The surface that this binder covers is a shallow patch where the target's two chain ends meet: the first residue, the tip of the last helix and several neighboring loops. The target is a PTS EIIB type-3 domain-containing protein from Erysipelotrichales; EIIB domains pass phosphate along during bacterial sugar uptake. The binder is a nanobody, a single antibody domain that makes contact mainly through three loops, CDR1 to CDR3. Structures and binding effects alike were computed here, not measured in a laboratory.

Target sequence: MLVYICCATGNTSSMFCKQIQKASSREQIYVEEIHELGTHLEDALRENDLVLAYGSAEIIDEKFIRRYHFEYHMQAIWLAPQMRYLKDSMKKKLNCFDIPIYIIDMKTFGKMNGKQALQDILDAMI

Starting binder sequence: QVQLQESGGGLVQPGGSLRLSCAASGTVSLISWRGWYRQAPGKERELVASIFTRRNIEYAESVEGRFTISRDNVKNTLYLQMNSLKPEDTAMYYCRDQKSGSWGQGTQVTVSS

The predicted pose of the binder on its target:
């Protein structure tokens, strides 16, 4: 399952993804910057239960998704609470895809609570 | 490893309902296709319903609109609600976890007057 965790620059979302990976006791979790997933995405998906890609919220559009073939794999976008103002425009830009957009809970994101974040992802999507 | 235990099968009249349960135990990820399969005597095992995420659900054409797959992640349990049962639904029903490749032992469903 491929999920995109994004914030303004990707730095905070990188740290957040690593806290999710560290908190997992049951799921095998792979974390990588979204541009770096490139051609090894299918290997990462084969070897892991959850692939957390991180990056900037503002880079994602139709051209970007198609360039990396994410339309076949990306199950959701989880947006940092500080970036919630982008949700409607992002939904419009990506309306040709069936990718849900969630907002990360402010307390969970602010505390870098990886355990709660993993639970929130599972509860929303599984 | 993953262990799967089905329950809820039985004898029911045509038009009746049953709810199957499949409890998963052991080391198991929730991120896996989980499904119900059935095998009638002399027939091959066939997919009935499968679920991956809340948005990725598949049904066999023969059961669509009558059967509903669901899951409880806290109990780690998969369900099959079977409504408007027909004699052709008579089979052994099996639960599967695709990631581990594990199967349950099966539960018998018999639809007869």
């Amino acid at each position: 399952m491929l999920v995109y965790i994004c914030c303004a620059t990707g730095n905070t979302s990188s740290m957040f993804c690593k806290q999710i990976q560290k908190a997992s006791s049951r799921e095998q979790i792979y974390v990588e910057e979204i541009h770096e997933l490139g051609t090894h995405l299918e290997d990462a998906l084969r070897e892991n239960d959850l692939v957390l890609a991180y990056g900037s919220a503002e880079i994602i559009d139709e051209k970007f998704i198609r360039r990396y073939h994410f339309e076949y794999h990306m199950q959701a976008i989880w947006l940092a609470p500080q970036m919630r103002y982008l949700k409607d425009s992002m939904k419009k830009k990506l309306n040709c895809f069936d990718i849900p957009i969630y907002i990360i809970d402010m307390k969970t994101f602010g505390k870098m609570n990886g355990k709660q974040a993993l639970q929130d992802i599972l509860d929303a999507m599984i | 490893q993953v262990q799967l235990q089905e329950s809820g099968g039985g004898l029911v009249q045509p038009g009746g309902s049953l709810r199957l349960s499949c409890a998963a135990s052991g080391t198991v990820s929730l991120i896996s296709w989980r499904g119900w399969y059935r095998q009638a005597p002399g027939k091959e095992r066939e997919l009935v319903a499968s679920i991956f995420t809340r948005r990725n659900i598949e049904y066999a054409e023969s059961v669509e609109g009558r059967f509903t797959i669901s899951r409880d992640n806290v109990k780690n349990t998969l369900y099959l609600q079977m409504n408007s049962l027909k004699p052709e639904d008579t089979a052994m029903y099996y639960c599967r976890d695709q990631k581990s490749g594990s199967w349950g032992q099966g539960t018998q469903v018999t639809v007869s007057s």

Residues are numbered sequentially along each chain, not by an antibody scheme.

On the target, the patch combined greasy side chains (M1, L50, L122, M125, I126), acidic ones (E27, D49, D98, D123) and the polar Q75. The modelled binder met it mostly with CDR1 and CDR2. In CDR1, I31 sat among M1, L50, L122 and I126, while the backbone of V28 hydrogen-bonded to the target's R26. In CDR2, R54 reached the end of the last helix, R55 formed a salt bridge with D98, and N56 hydrogen-bonded to Q75. From CDR3, K99 paired with D49. The starting binder was the first parent sequence. Each variant below was compared with the parent sequence of its moment, which changed only when a variant was predicted to bind better.

## Variant 1: R54K

R54K, applied to this binder, was predicted to yield a tighter binder of the target. Position 54 lies in CDR2, against the end of the target's last helix. The R54 side chain hydrogen-bonded to the backbone of D123 and A124 and lay against M125 and I126. K54 kept the bond to D123, the greasy contacts and a backbone pairing with M125, and it rested against A124 instead of bonding to it. Lysine keeps the positive charge with less bulk, which may have suited this spot. K54 was carried forward.

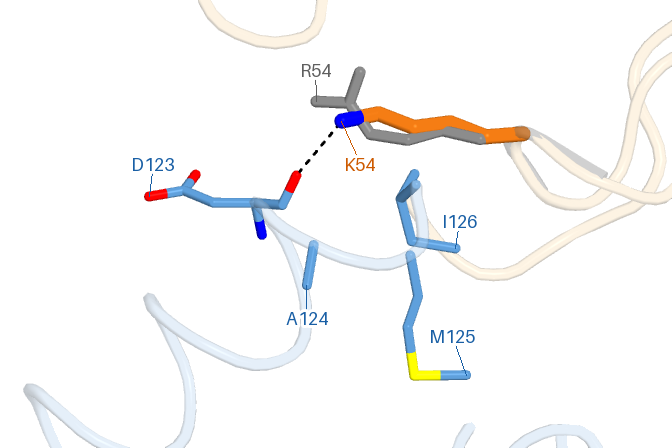
R54K near target residues D123, A124, M125 and I126, with the old side chain gray, the new one orange and the target's residues blue. The close-ups each come from a single predicted structure, whose polar contacts are dashed; only those that persist from model to model count as bonds in the text.

## Variant 2: F52M + R55K

The F52M + R55K variant looked, by prediction, like a worse binder than the parent sequence. Both mutations were in CDR2. F52 had lain against the target's M1, whereas M52 made only slight contact with I126. R55 had bridged to D98 and rested on P100, and K55 did both as well. The lost contact with M1 is the more visible change and may explain the result, but the two mutations were not separated. The parent sequence stayed.

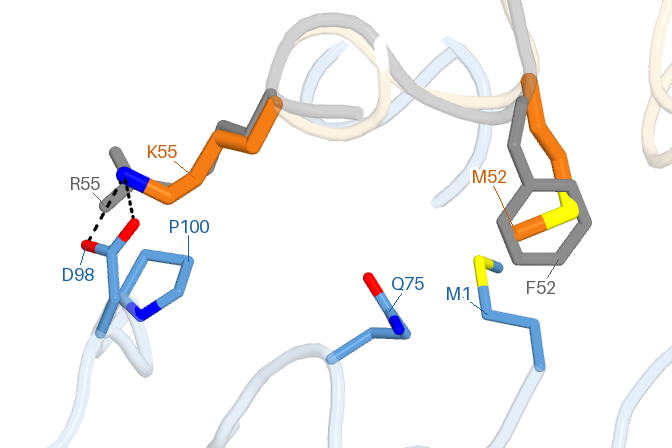
F52M and R55K near target residues M1, Q75, D98 and P100.

## Variant 3: N56Q

In this binder, N56Q was predicted not to alter binding. N56, near the end of CDR2, hydrogen-bonded to the target's Q75, and Q56 did the same. Glutamine carries the same amide group on a slightly longer side chain, so a similar result is unsurprising. The parent sequence kept N56.

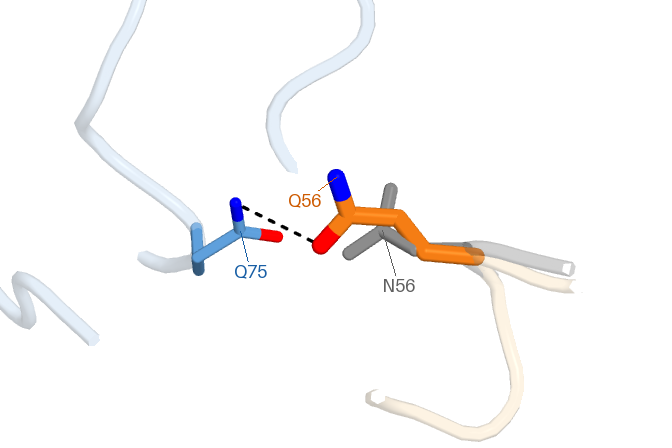
N56Q near target residue Q75.

## Variant 4: F52L + K54R

F52L + K54R left the predicted hold of the binder on the target looser than that of the parent sequence. L52 lost the contact that F52 had made with M1 and only grazed I126. R54, the residue present at the start, hydrogen-bonded to the backbone of D123 and I126 and still lay against M125 and I126. The extra hydrogen bond evidently did not compensate. Restoring arginine undid a mutation already predicted to help, and leucine lacks phenylalanine's aromatic ring, so either change may have contributed. The parent sequence stayed.

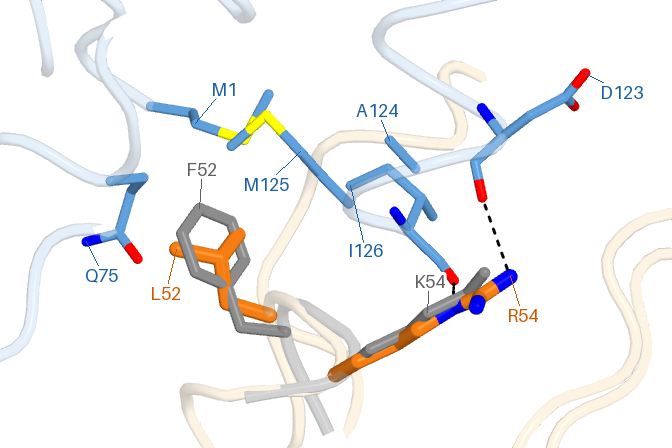
F52L and K54R near target residues M1, Q75, D123, A124, M125 and I126.

## Variant 5: Q98E

Our calculations indicated that Q98E disfavored complex formation with the target. Position 98 is in CDR3, beside K99, and neither Q98 nor E98 held a steady contact with the target. A hydrogen bond from the binder's S29 to the target's E27 disappeared. The contacts explain little, but glutamate adds negative charge to a binder facing several acidic residues, which may have been unfavorable even at a distance. Q98 was retained.

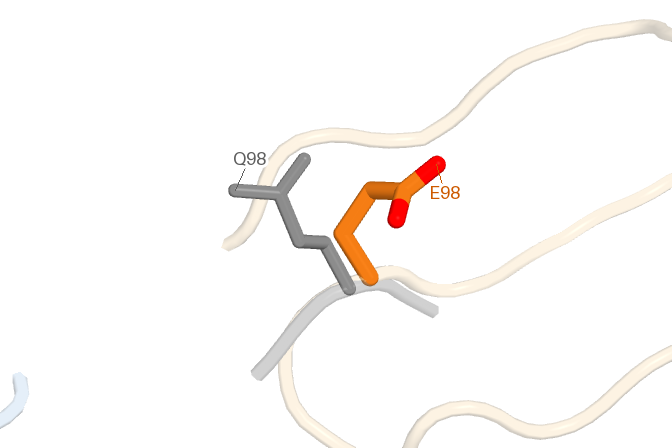
Q98E, with no target residue close enough to be drawn.

## Variant 6: R34K

The R34K change was predicted to be neutral for binding. Position 34, at the end of CDR1, had no steady contact with the target before or after. Small shifts appeared elsewhere: T53 settled against I126, N76 hydrogen-bonded to R26, and N73 lost its contact with I126. Lysine preserves arginine's positive charge, in keeping with the small effect. The mutation was not carried forward at this point.

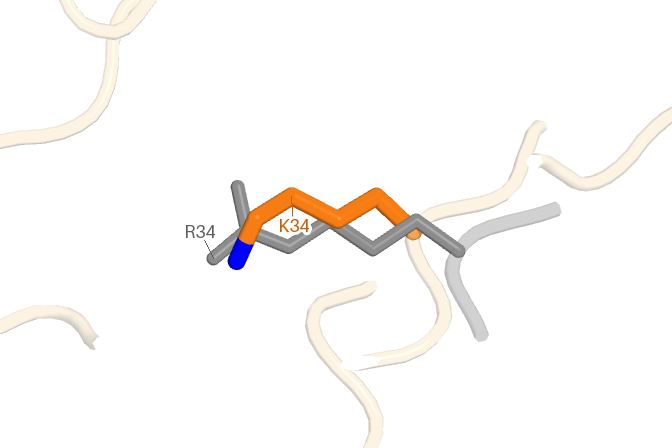
R34K, with no target residue close enough to be drawn.

## Variant 7: S29E

S29E, applied to this binder, was predicted to yield a looser binder of the target. S29, in CDR1, had hydrogen-bonded to the target's E27 and rested near D49. E29 placed a negative charge close to D49, which is also negative, and repulsion between them is a likely reason for the loss. Nearby, I31 lost contacts with E27 and I126, and K99 lost its hydrogen bond to the backbone of N48. The parent sequence kept S29.

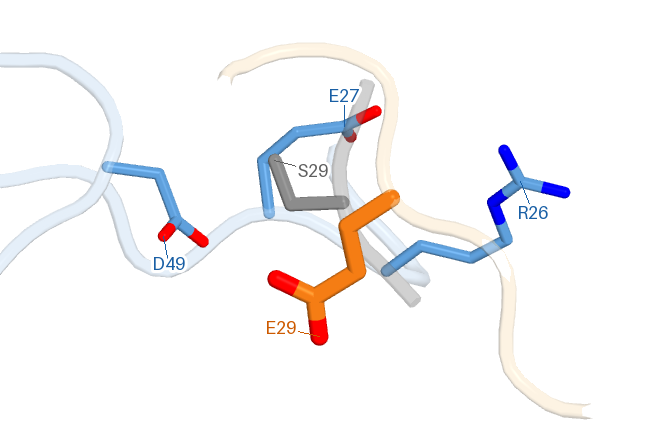
S29E near target residues R26, E27 and D49.

## Variant 8: S29E + I31P

The S29E + I31P variant looked, by prediction, like a far worse binder than the parent sequence. I31 had been the greasy center of CDR1, touching M1, L50, L122 and I126 as well as E27 and D49. The model could not place the variant reliably, so its new contacts cannot be read. S29E alone had been predicted to cause a smaller loss, which suggests that I31P added to the damage, perhaps because proline could not replace isoleucine's greasy bulk. The parent sequence stayed.

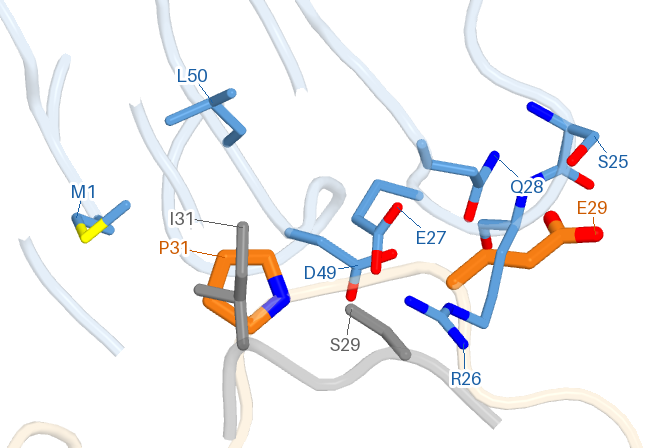
S29E and I31P, laid onto the earlier design's pose, near target residues M1, S25, R26, E27, Q28, D49 and L50.

## Variant 9: S29P + R34K

In this binder, S29P + R34K was predicted to boost binding. P29 gave up the S29 contacts with E27 and D49 and only brushed R26, while K34 again had no steady contact. I31 and K99 lost the same contacts as in the S29E variant, so the contacts do not explain the gain. R34K alone had been predicted neutral, which points toward S29P, although the two may have acted together. Unlike glutamate, proline brings no negative charge near D49. Both mutations were carried forward, alongside K54.

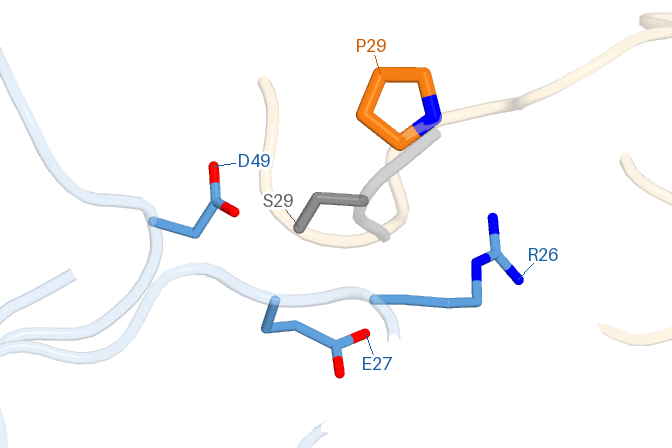
S29P near target residues R26, E27 and D49.

## Variant 10: T53G + N56Q

T53G + N56Q left the binder's predicted hold on the target much looser than the parent sequence's. T53, in the middle of CDR2, had lightly touched M1, Q75, M125 and I126. G53 kept only faint contact with M125 and I126. Q56, like N56 in this parent, merely grazed Q75. Glycine has no side chain to fill the space, a plausible cause, though this variant alone could not assign the loss. The parent sequence stayed.

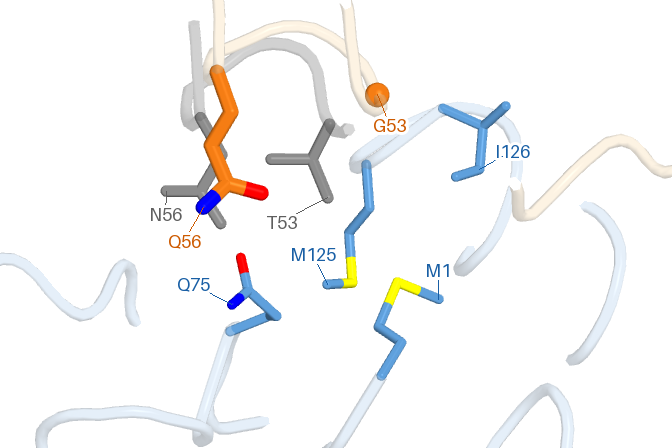
T53G and N56Q near target residues M1, Q75, M125 and I126.

## Variant 11: N56Q + Q98E

Our calculations indicated that N56Q + Q98E strongly disfavored complex formation with the target. Q56 hydrogen-bonded to Q75, I31 regained contact with E27, and E98 still touched nothing steadily. The contacts therefore give no reason for so large a loss. N56Q had been predicted neutral in the earlier parent and Q98E harmful, so the added negative charge is the likelier cause. The parent sequence stayed.

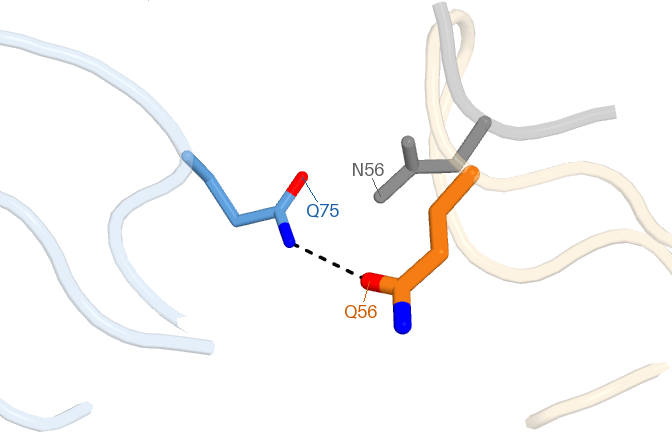
N56Q near target residue Q75.

## Variant 12: T53G

The T53G change was predicted to hurt binding badly. Here it was tested alone, so the loss belongs to this mutation. The model did not place G53 dependably, and its contacts cannot be compared with those of T53. The result still fits a need for some side-chain bulk where T53 had met M1, Q75, M125 and I126. T53 was retained.

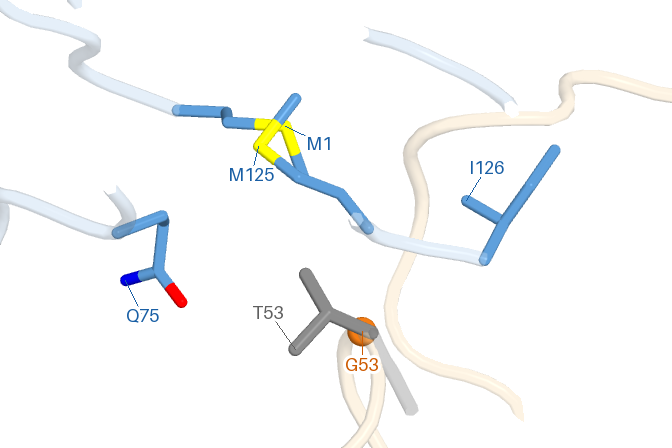
T53G near target residues M1, Q75, M125 and I126.

## Variant 13: K54L

K54L, applied to this binder, was predicted to yield a much looser binder of the target. L54 kept the backbone pairing with M125 and the greasy contacts with M125 and I126. It lost the side-chain hydrogen bond to the backbone of D123 and the contact with A124. Leucine has neither charge nor a polar group, so greasy contact alone was probably not enough here. K54 was retained.

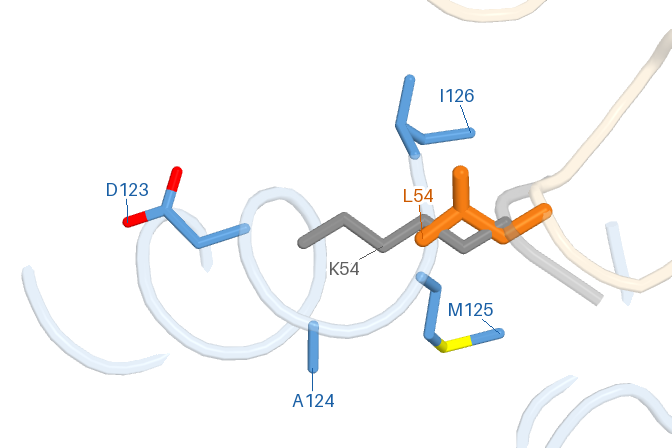
K54L near target residues D123, A124, M125 and I126.

## Variant 14: N56Q

The N56Q variant looked, by prediction, like neither a better nor a worse binder than the parent sequence. In this parent, N56 only grazed Q75, while Q56 hydrogen-bonded to it. That apparent improvement brought no predicted gain, perhaps because both side chains offer the same amide chemistry. The parent sequence kept N56.

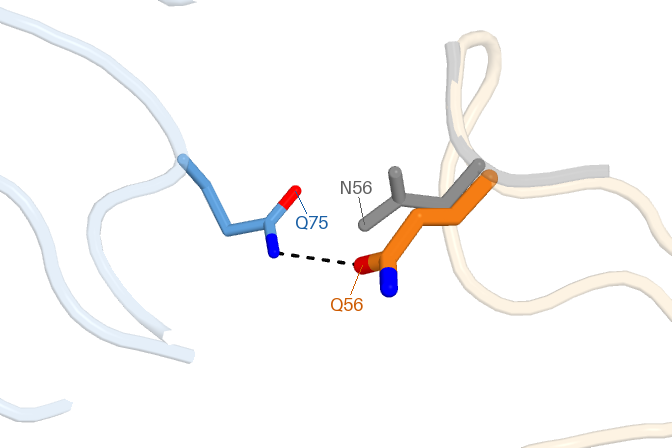
N56Q near target residue Q75.

## Variant 15: N56Y

In this binder, N56Y was predicted to reduce binding severely. Y56 hydrogen-bonded to Q75 and also lay against it, and I31 regained contact with E27. By contacts alone, the variant should have gained. Tyrosine is much larger than asparagine or glutamine, and its bulk may have cost more than the contacts returned. N56 was retained.

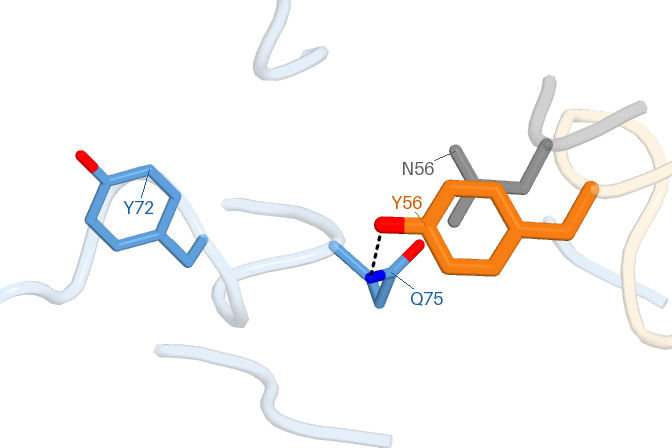
N56Y near target residues Y72 and Q75.

## Variant 16: F52L + Q98E

F52L + Q98E left the predicted hold of the binder on the target far looser than that of the parent sequence. L52 again lost the contact with M1 and only grazed I126, E98 had no steady contact, and I31 touched E27. The smaller, non-aromatic side chain and the added negative charge could both have contributed; their shares are unknown. The parent sequence stayed.

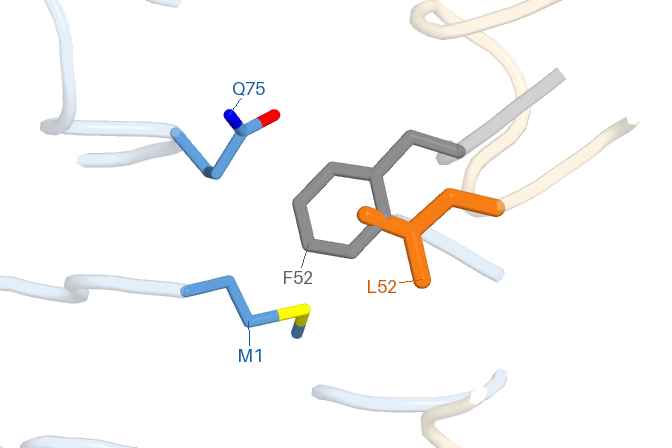
F52L near target residues M1 and Q75.

## The final design

The best design was the S29P + R34K variant, which also carried R54K. It was predicted to bind far better than the starting binder, with moderate confidence in its modelled interface.

Final binder sequence: QVQLQESGGGLVQPGGSLRLSCAASGTVPLISWKGWYRQAPGKERELVASIFTKRNIEYAESVEGRFTISRDNVKNTLYLQMNSLKPEDTAMYYCRDQKSGSWGQGTQVTVSS

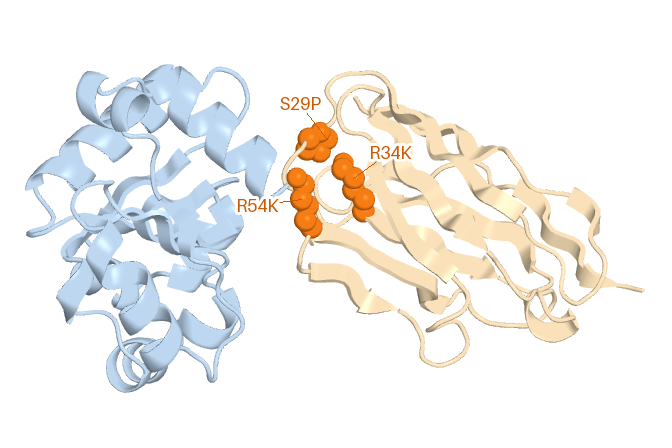
The whole final complex, with the target pale blue, the binder pale orange and the side chains that differ from the start shown as orange spheres.

## What this target wants from a binder

The predictions favored a CDR2 that meets the end of the target's last helix with a positive, polar side chain at position 54. Lysine did better than arginine when tested alone, and leucine did far worse. Next to it, T53 should stay: glycine there was costly by itself. F52 is best kept for its contact with M1, although leucine and methionine were tested only alongside other mutations. R55 pairs with D98, and its replacement by lysine was never isolated.

Position 56 favored a modest amide side chain facing Q75. Asparagine and glutamine were equivalent, while tyrosine was predicted to be much worse despite touching more.

In CDR1, I31 supplies greasy contact with M1 and L122, and replacing it with proline probably hurt. At position 29, the predictions disfavored glutamate near D49. Proline there was part of a successful pair and is the likelier source of its gain. Position 34 accepted arginine or lysine.

In CDR3, K99 pairs with D49 and was never varied. Its neighbor Q98 should not become glutamate, which lowered predicted binding alone and appeared in two much weaker pairs. More broadly, the predictions favored positive charge opposite the target's acidic residues and no added negative charge nearby. They also showed that counting contacts is not enough: some variants gained contacts and were still predicted to bind far worse.